The starting design was an antibody Fv of 233 residues, modelled against bacterial coenzyme PQQ synthesis protein D, with its heavy chain supplying most of the interface.

Target sequence: MPLTPDARPALWRLARLDFDPVRGQRVLLYPEGAMLLNGTGAAILELCDGRRTLADIAGELGARYGGADLLADVTEYLNALEQREMVRDAR

Starting design: VH: EVQLVQSGAEVKKPGSSVKVSCKASGGSFRIYGISWVRQAPGQGLEWMGVIIALPRDINYAQKFQGRVTITADESTSTAYMELSSLRSEDTAVYYCARPQFGFPLGSADYWGQGTLVTVSS VL: NFMLTQPHSVSESPGKTVTISCTRSSGSIGSSFVQWYQQRPGSAPTTVIYENNKRPSGVPDRFSGSIDSSSNSASLTISGLKTEDEADYYCQSYDYSLKTLVFGGGTKLTVL

Backbone model:
């Protein structure tokens, strides 16, 4: 199901954020592998706690980035990860 | 669907500069790496650099360091690549590209149509 | 920093199978994902394989990718070759230390 602004995104139960000290990069770890993340992608996923709405996540990141309106950006990112079954709506 | 639309072809004299634009629509631009890749006639793909607009993070290929400037205008969803001190060997098609979501850093899946830059006297 | 080396050209008959190699010069091929792009004359490249062995939607299952740690290489395999597969093919990986994309030199596939 596509995530909407009122969804409450959370990482898939078997996925977690970690840091890869060899590459100096944040990663999303899952049973079949790891996805290396850019800084913004990692920041979005750090806020996916199942309590914040997607809109809340976009608002917090927008505030960090000079008041940018990131709703469309965060929506696209999280829905692509939802399609890969790495993120779900925890509602 | 993501589309990247680039500015039109240019003819330039040696020693001048060129600035190519790449406008994104139908998807996010600012939080992905926008790469610039060129291809000289009959040659392979040569990566020039990347920008992530938020937070701003720019990396250039060493070959182009000092001649290339990559920028972005977040309000118009447009990235720019400027190459200075042009030489005839800079004649190439210049592409912008963005990763598809779910790829790690440093892939190139949505491509602009290319901009031919011809450097001749 | 590393290089990716591909054969300059390969050819094979329709219906047959071809494999295009992509050898990494230093560091492990497995340390970063390998992508494969197809480029037809006059067109921008398109992705046929991402993350070593995954196909984007719309890419036929006769395209497959693999990596081999013993030869430090990636391979693109195209089975059931069709004439529309005639194109240039590029492998690509990412250099995490330099934060750069690295492309192979490209392989021209001819389908005879």
């Amino acid at each position: 199901m596509p995530l909407t602004p009122d969804a409450r995104p959370a990482l898939w139960r078997l996925a977690r954020l970690d840091f890869d000290p060899v590459r100096g990069q944040r990663v999303l770890l899952y049973p079949e592998g790891a996805m290396l993340l850019n800084g913004t992608g990692a920041a979005i996923l750090e806020l996916c706690d199942g309590r914040r709405t997607l809109a809340d996540i976009a608002g917090e990141l927008g505030a960090r980035y000079g008041g940018a309106d990131l709703l469309a950006d965060v929506t696209e990112y999280l829905n692509a990860l939802e399609q890969r079954e790495m993120v779900r709506d925890a509602r | 669907e993501v589309q990247l639309v680039q500015s039109g072809a240019e003819v330039k004299k040696p020693g001048s500069s060129v600035k190519v634009s790449c406008k994104a629509s139908g998807g996010s631009f600012r939080i992905y790496g926008i790469s610039w890749v060129r291809q000289a006639p009959g040659q392979g793909l040569e990566w020039m650099g990347v920008i992530i607009a938020l937070p701003r993070d720019i990396n250039y290929a060493q070959k182009f360091q000092g001649r290339v400037t990559i920028t972005a205008d977040e309000s118009t969803s447009t990235a720019y690549m400027e190459l200075s001190s042009l030489r005839s060997e800079d004649t190439a098609v210049y592409y912008c590209a963005r990763p598809q979501f779910g790829f790690p850093l440093g892939s190139a899946d949505y491509w602009g149509q290319g901009t031919l830059v011809t450097v001749s006297s | 920093n590393f290089m990716l080396t591909q054969p300059h050209s390969v050819s094979e008959s329709p219906g047959k199978t071809v494999t295009i190699s992509c050898t990494r010069s230093s560091g492990s091929i497995g340390s970063s994902f390998v992508q494969w792009y197809q480029q037809r004359p006059g067109s921008a490249p398109t992705t046929v394989i991402y993350e070593n062995n995954k196909r984007p939607s719309g890419v036929p299952d006769r395209f497959s990718g693999s990596i081999d740690s013993s030869s430090n290489s990636a391979s693109l395999t195209i089975s059931g070759l069709k004439t529309e597969d005639e194109a240039d093919y590029y492998c690509q990986s990412y250099d995490y230390s330099l934060k750069t994309l690295v492309f192979g030199g490209g392989t021209k596939l001819t389908v005879l």

All structures and binding outcomes described here came from computation, and none was measured. Binder residues carry the prefix H: (heavy) or L: (light), and target residues carry none. Numbering is sequential along each chain.

CDR-H1 lay against a target helix, where H:Ser28 and H:Arg30 engaged Asp73 and H:Ile31 rested among Thr40, Asp73 and Tyr77. In CDR-H2, H:Leu54 and H:Pro55 leaned on Tyr65. In CDR-H3, H:Arg98 formed a salt bridge with Glu76, and H:Phe101 covered Tyr77 and Ala80. The light chain paired L:Glu51 with Arg84 and set L:Tyr96 against Arg23, Gln25 and Leu36.

## Round 1: L:G30P

Predicted affinity after L:G30P stood about level with that of the starting design. This CDR-L1 glycine had only grazed Arg23, and proline found no lasting partner. L:Tyr96 lost contact with Gln25 at no evident cost. The mutation was not kept.

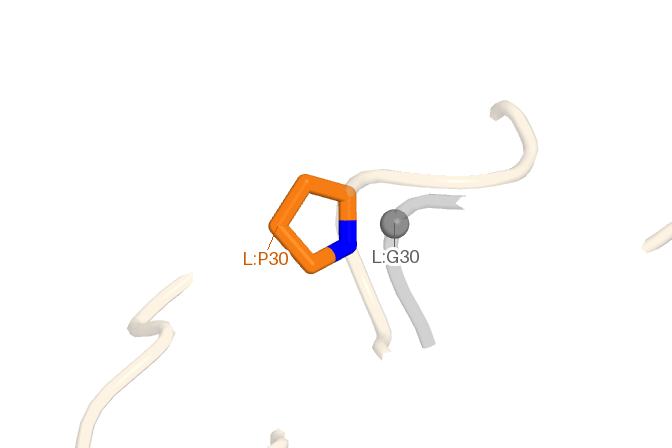
L:G30P, with the old residue in gray and the new in orange; target residues, blue in the close-ups, are too distant to appear here. Only one of the repeated predictions is pictured each time, with dashes for its possible hydrogen bonds; only those that persist from model to model count as bonds in the text.

## Round 2: H:Y32R

Engineered into the parent sequence (the best design so far), H:Y32R loosened predicted binding. The CDR-H1 tyrosine had lightly touched Glu76 and Tyr77. Arginine might have paired with the glutamate, but the variant could not be placed reliably, leaving the loss unexplained. Tyrosine stayed.

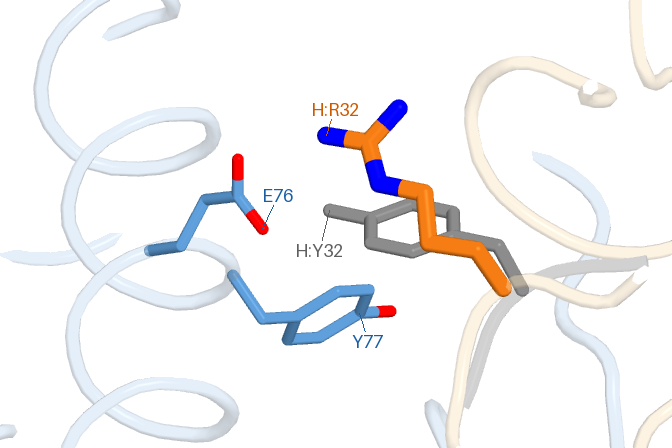
H:Y32R beside target Glu76 and Tyr77.

## Round 3: H:P104N

For the H:P104N variant, computed affinity improved. The CDR-H3 proline had merely brushed Leu36, whereas asparagine hydrogen-bonded to the backbone and side chain of Asn38 and lay against Tyr77. H:Phe103 also reached Met35. An amide can donate hydrogen bonds that proline cannot, which probably suited this polar target loop. The variant became the parent sequence.

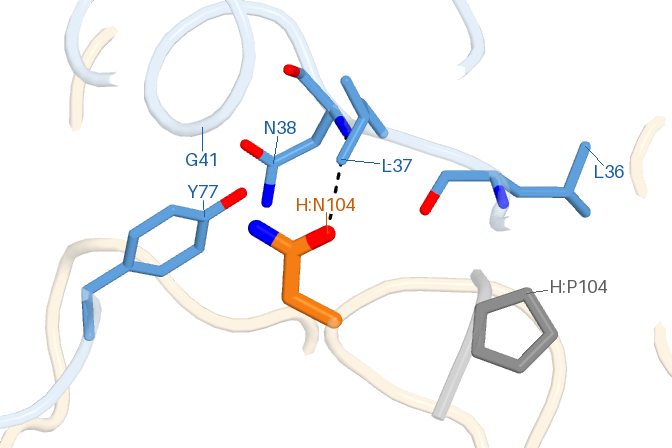
H:P104N, with the old binder laid onto the new pose, near target Leu36, Asn38 and Tyr77.

## Round 4: H:P55F

As a result of H:P55F, predicted affinity decreased sharply. Phenylalanine kept the CDR-H2 proline's contact with Tyr65 and added Gly39 and Thr40. Although contacts also formed elsewhere, H:Leu54 lost its backbone hydrogen bond to Thr40 and H:Arg98 its salt bridge to Glu76. The ring may have fitted poorly in this parent, but the contacts gave no clear cause. Proline was retained.

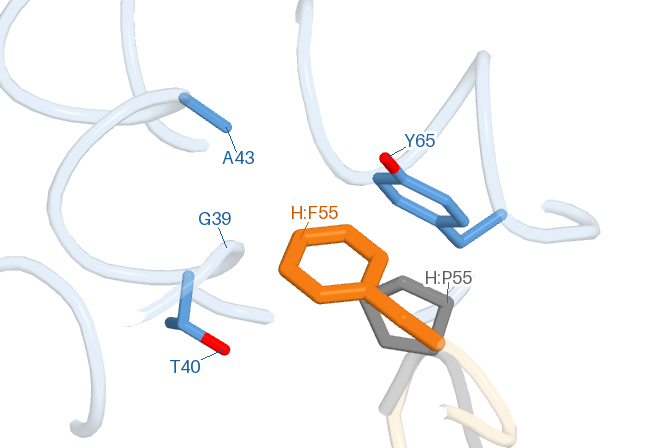
H:P55F with target Gly39, Thr40, Ala43 and Tyr65.

## Round 5: L:S31D

Bearing L:S31D, the binder was predicted to bind with essentially unchanged strength. The CDR-L1 serine had hydrogen-bonded to Arg23 through its backbone. Aspartate only skimmed that loop residue and formed no salt bridge, despite its complementary charge. It was not adopted.

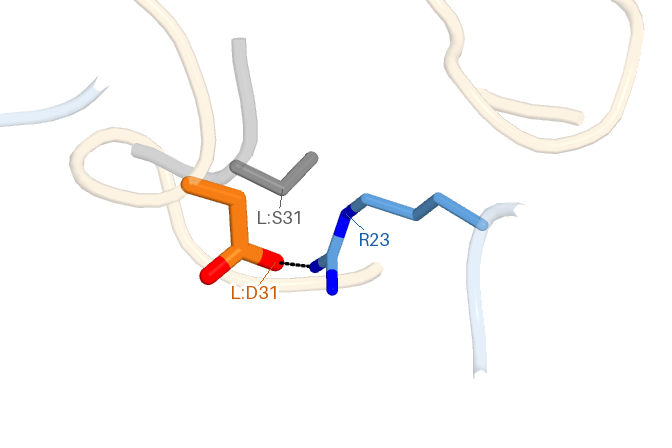
L:S31D beside target Arg23.

## Round 6: H:G102P

Modelled affinity after H:G102P stood above that of the parent sequence. In that parent, the CDR-H3 glycine had no persistent contact, whereas proline settled against Tyr77 and Ala80. Its compact ring plausibly matched this helix face while stiffening the loop. Glu76 exchanged its salt bridge with H:Arg98 for a hydrogen bond from H:Tyr32, H:Ile31 traded Asn38 and Thr40 for Glu76, and H:Leu54 reached Leu70. The mutation was carried forward.

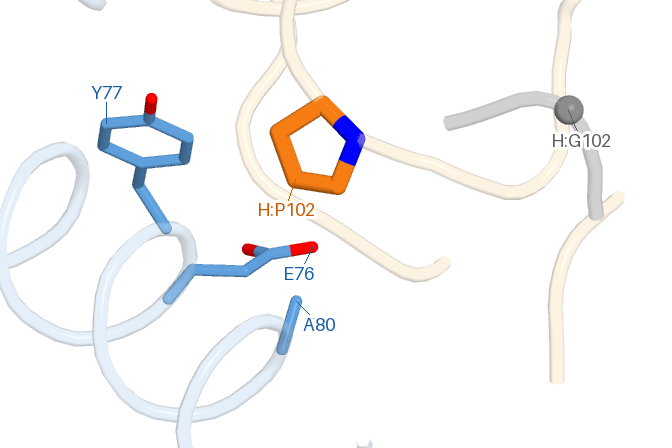
H:G102P, with the old binder laid onto the new pose, near target Glu76, Tyr77 and Ala80.

## Round 7: H:P102F

Introduced into the parent sequence, H:P102F greatly loosened predicted binding. Phenylalanine met Tyr77 and Ala80 just as proline had, but neighbouring H:Phe103 lost Tyr77. Crowding or the loss of proline's rigidity may have outweighed the new contacts of H:Arg30 with Leu70 and H:Pro55 with Gly39. The mutation was discarded.

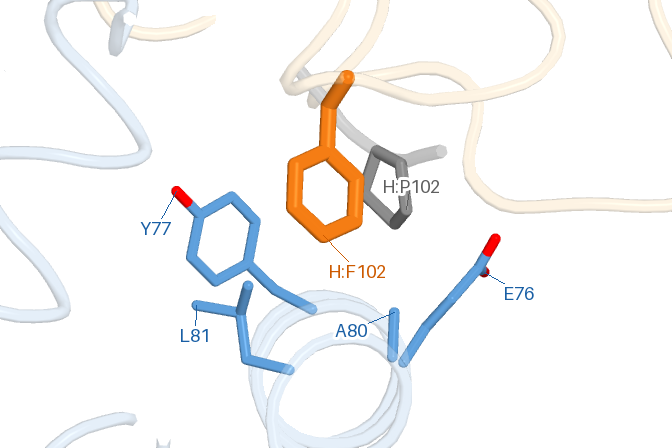
H:P102F with target Glu76, Tyr77, Ala80 and Leu81.

## Round 8: H:Y32N

For the H:Y32N variant, computed affinity declined steeply. By now the tyrosine both lay against Glu76 and hydrogen-bonded to it. Asparagine, though polar, was apparently too short to do either and scarcely reached the glutamate. The parent sequence was unchanged.

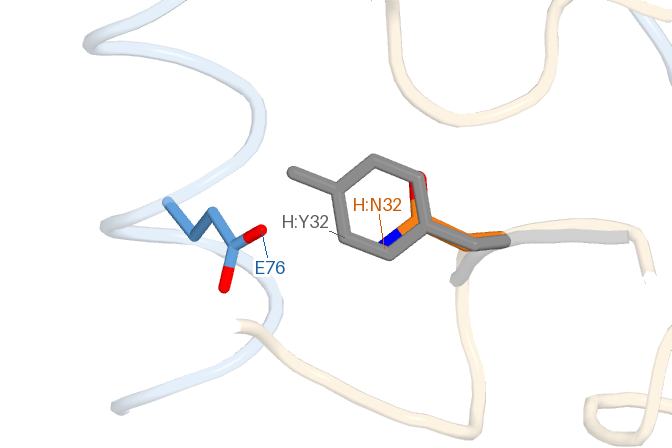
H:Y32N beside target Glu76.

## Round 9: H:Y32K

As a result of H:Y32K, predicted affinity decreased greatly. Lysine replaced the tyrosine's contacts with a salt bridge to Glu76, while H:Ile31 shifted from Glu76 to Thr40. Together with the arginine and asparagine variants, this suggested that the aromatic side chain offered a fit that charge or polarity alone could not. Tyrosine was kept.

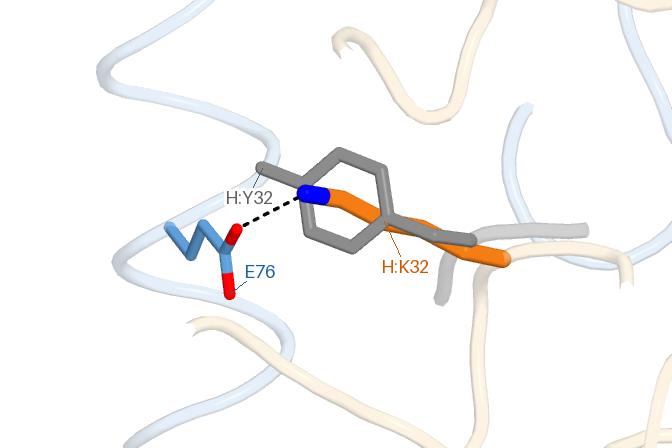
H:Y32K beside target Glu76.

## Round 10: H:R30K

Bearing H:R30K, the binder was expected to bind less strongly. Lysine preserved this CDR-H1 position's salt bridge to Asp73 and hydrogen bond to the Asp69 backbone, but lacked arginine's close fit against Asp73. Nearby, H:Arg98 replaced H:Tyr32 in bonding to Glu76, and H:Leu54 left Leu70. The flat guanidinium group seemed to contribute shape as well as charge. Arginine stayed.

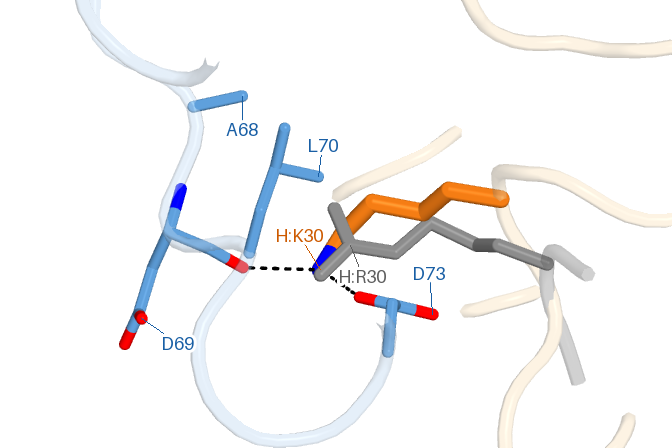
H:R30K with target Ala68, Asp69, Leu70 and Asp73.

## Round 11: H:I31L

Predicted affinity after H:I31L stood below that of the parent sequence. Leucine touched Asp73 and Glu76 as isoleucine had, but H:Ser28 and H:Arg30 lost their packing against Asp73, as did H:Tyr32 against Glu76. The β-branched isoleucine, which was retained, may have helped to seat the surrounding loop.

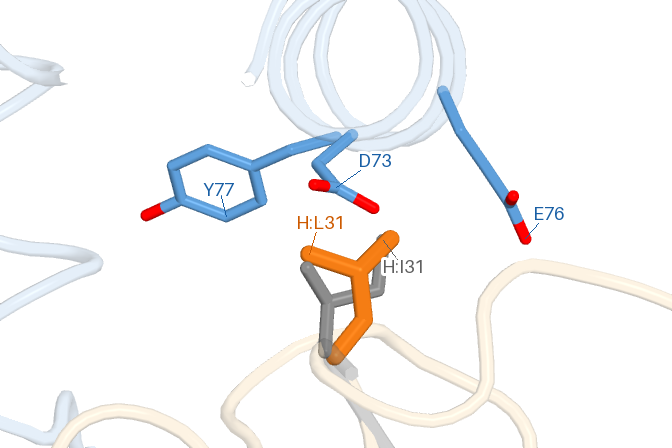
H:I31L with target Asp73, Glu76 and Tyr77.

## Round 12: L:E51A

Engineered into the parent sequence, L:E51A severely loosened modelled binding. Alanine removed the CDR-L2 salt bridge to Arg84 and made no stable contact of its own. The unfavourable approach of L:Lys54 to Arg84 also disappeared, but that relief apparently fell far short of replacing the ion pair. Glutamate was kept.

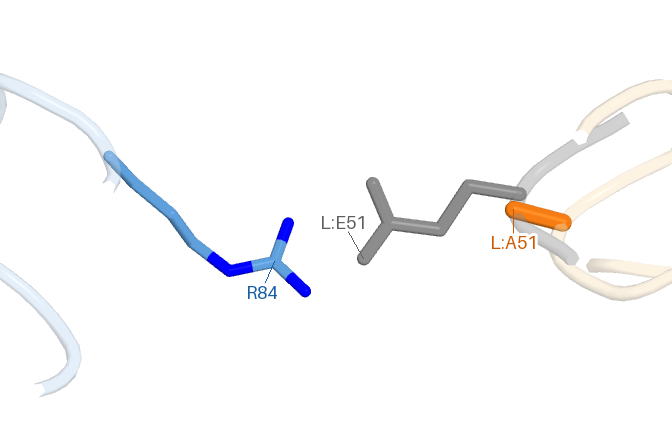
L:E51A beside target Arg84.

## Round 13: H:P55F

For the H:P55F variant of the current parent, computed affinity improved. Proline had contacted Thr40 and Tyr65, and phenylalanine extended this patch to Ala68 and Leu70. H:Asp57 gained a hydrogen bond to Asn38, and main-chain hydrogen bonds joined H:Phe103 to Asn38 and H:Leu105 to Leu36, although H:Leu54 let go of Thr40 and Tyr65.

This parent differed from that of round 4 only by H:G102P, which may have seated the binder so that the same ring could reach more hydrophobic surface. The variant became the parent sequence.

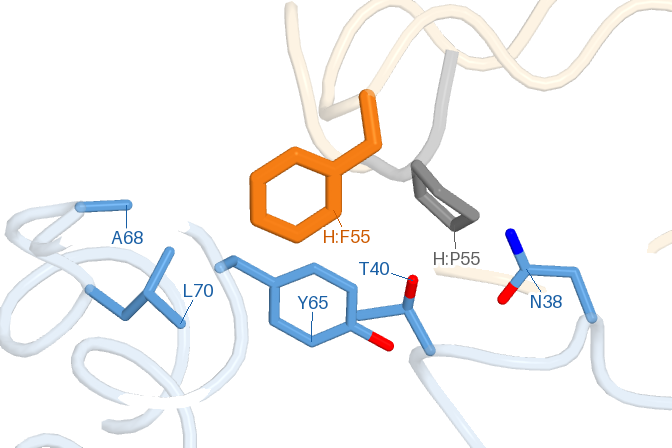
H:P55F with target Asn38, Thr40, Tyr65, Ala68 and Leu70.

## Round 14: L:S31D

With L:S31D in the new parent, predicted affinity held. Here serine only grazed Arg23, while aspartate hydrogen-bonded to it through its backbone, the reverse of round 5. That bond therefore appeared to matter little, and serine remained.

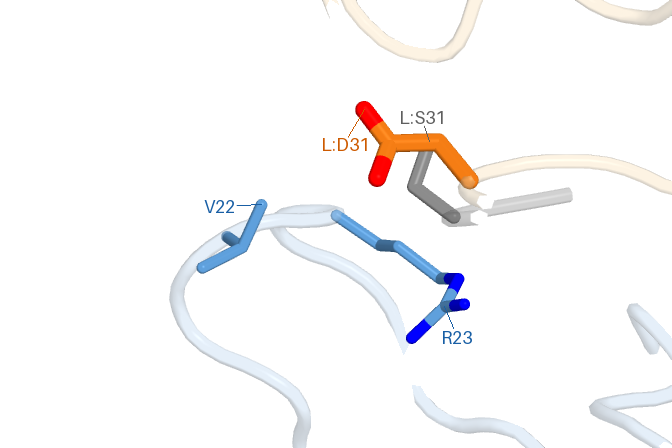
L:S31D with target Val22 and Arg23.

## Round 15: H:L105P

Bearing H:L105P, the binder had about the same computed binding strength. Proline stayed against Leu36 but gave up the CDR-H3 leucine's main-chain hydrogen bond to it, along with the Asn38 contact. H:Phe101 moved from Arg84 to Ala80 and Leu81, perhaps compensating. The mutation was not carried forward.

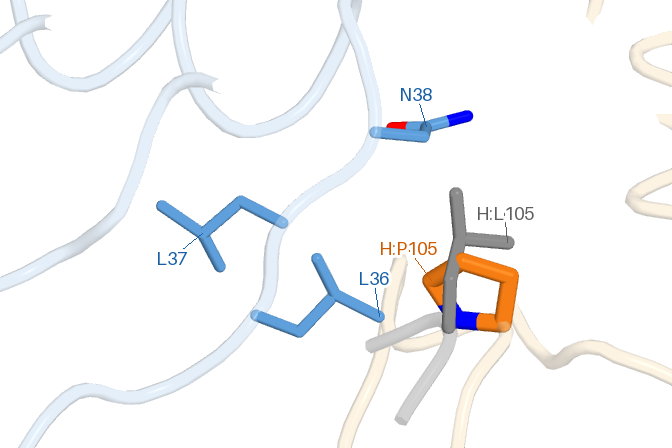
H:L105P with target Leu36, Leu37 and Asn38.

## Round 16: H:P102F

Predicted affinity after H:P102F stood far below that of the parent sequence. Phenylalanine added Leu81 to the proline's contacts with Tyr77 and Ala80, but the binder shifted on the target. Despite gains at H:Ser28 and H:Phe103, H:Phe55 lost Leu70, H:Asp57 lost Asn38 and H:Phe101 lost Arg84. As in round 7, the larger residue seemed to disturb other contacts. Proline was retained.

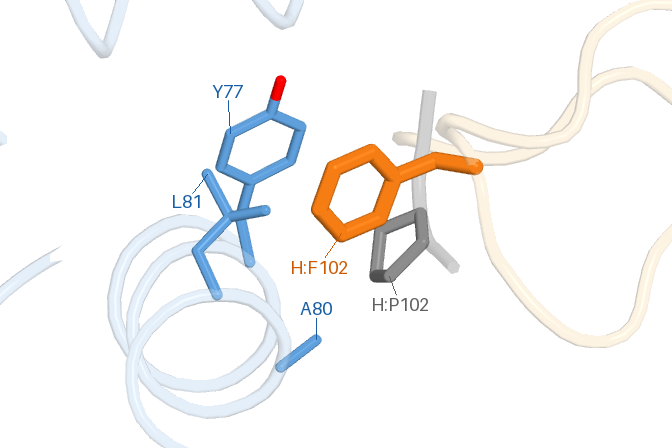
H:P102F with target Tyr77, Ala80 and Leu81.

## The resulting design and the target's preferences

The best design, from round 13, combined H:P104N, H:G102P and H:P55F and was predicted to bind far more strongly than the starting design, with a confidently modelled interface.

Final design: VH: EVQLVQSGAEVKKPGSSVKVSCKASGGSFRIYGISWVRQAPGQGLEWMGVIIALFRDINYAQKFQGRVTITADESTSTAYMELSSLRSEDTAVYYCARPQFPFNLGSADYWGQGTLVTVSS VL: NFMLTQPHSVSESPGKTVTISCTRSSGSIGSSFVQWYQQRPGSAPTTVIYENNKRPSGVPDRFSGSIDSSSNSASLTISGLKTEDEADYYCQSYDYSLKTLVFGGGTKLTVL

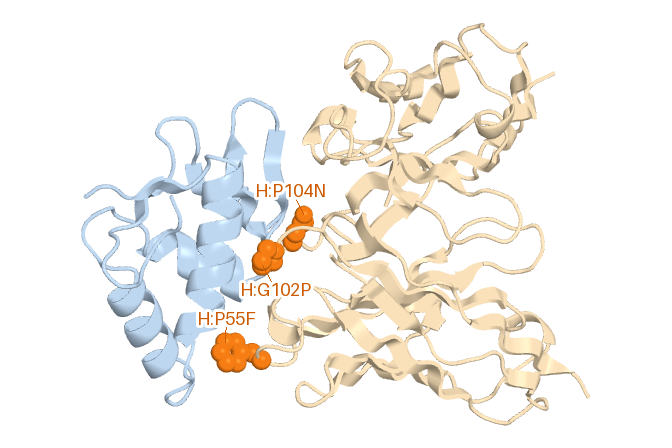
The whole final complex, with the target in pale blue, the binder in pale orange and the side chains changed from the start as orange spheres.

Along the target helix bearing Asp73, Glu76, Tyr77 and Ala80, the predictions favoured closely fitting side chains: the guanidinium of H:Arg30, the branched H:Ile31, the aromatic H:Tyr32 and the compact, rigid H:Pro102. They also favoured an acidic partner for Arg84, supplied by L:Glu51. Around Leu36 and Asn38, the interface featured main-chain hydrogen bonds from H:Phe103 and H:Leu105, while L:Phe33 covered the adjoining stretch between Tyr30 and Met35. H:Asn104 was preferred to proline, although its direct contacts did not persist in the final model. The aromatic H:Phe55 helped only with H:Pro102 in place, when it reached Ala68 and Leu70.

The mutations tried at L:Gly30, L:Ser31 and H:Leu105 made little difference. The predictions argued against a bulky ring in place of H:Pro102, removal of the acid facing Arg84, basic or short polar replacements for H:Tyr32, and even the conservative exchanges H:R30K and H:I31L.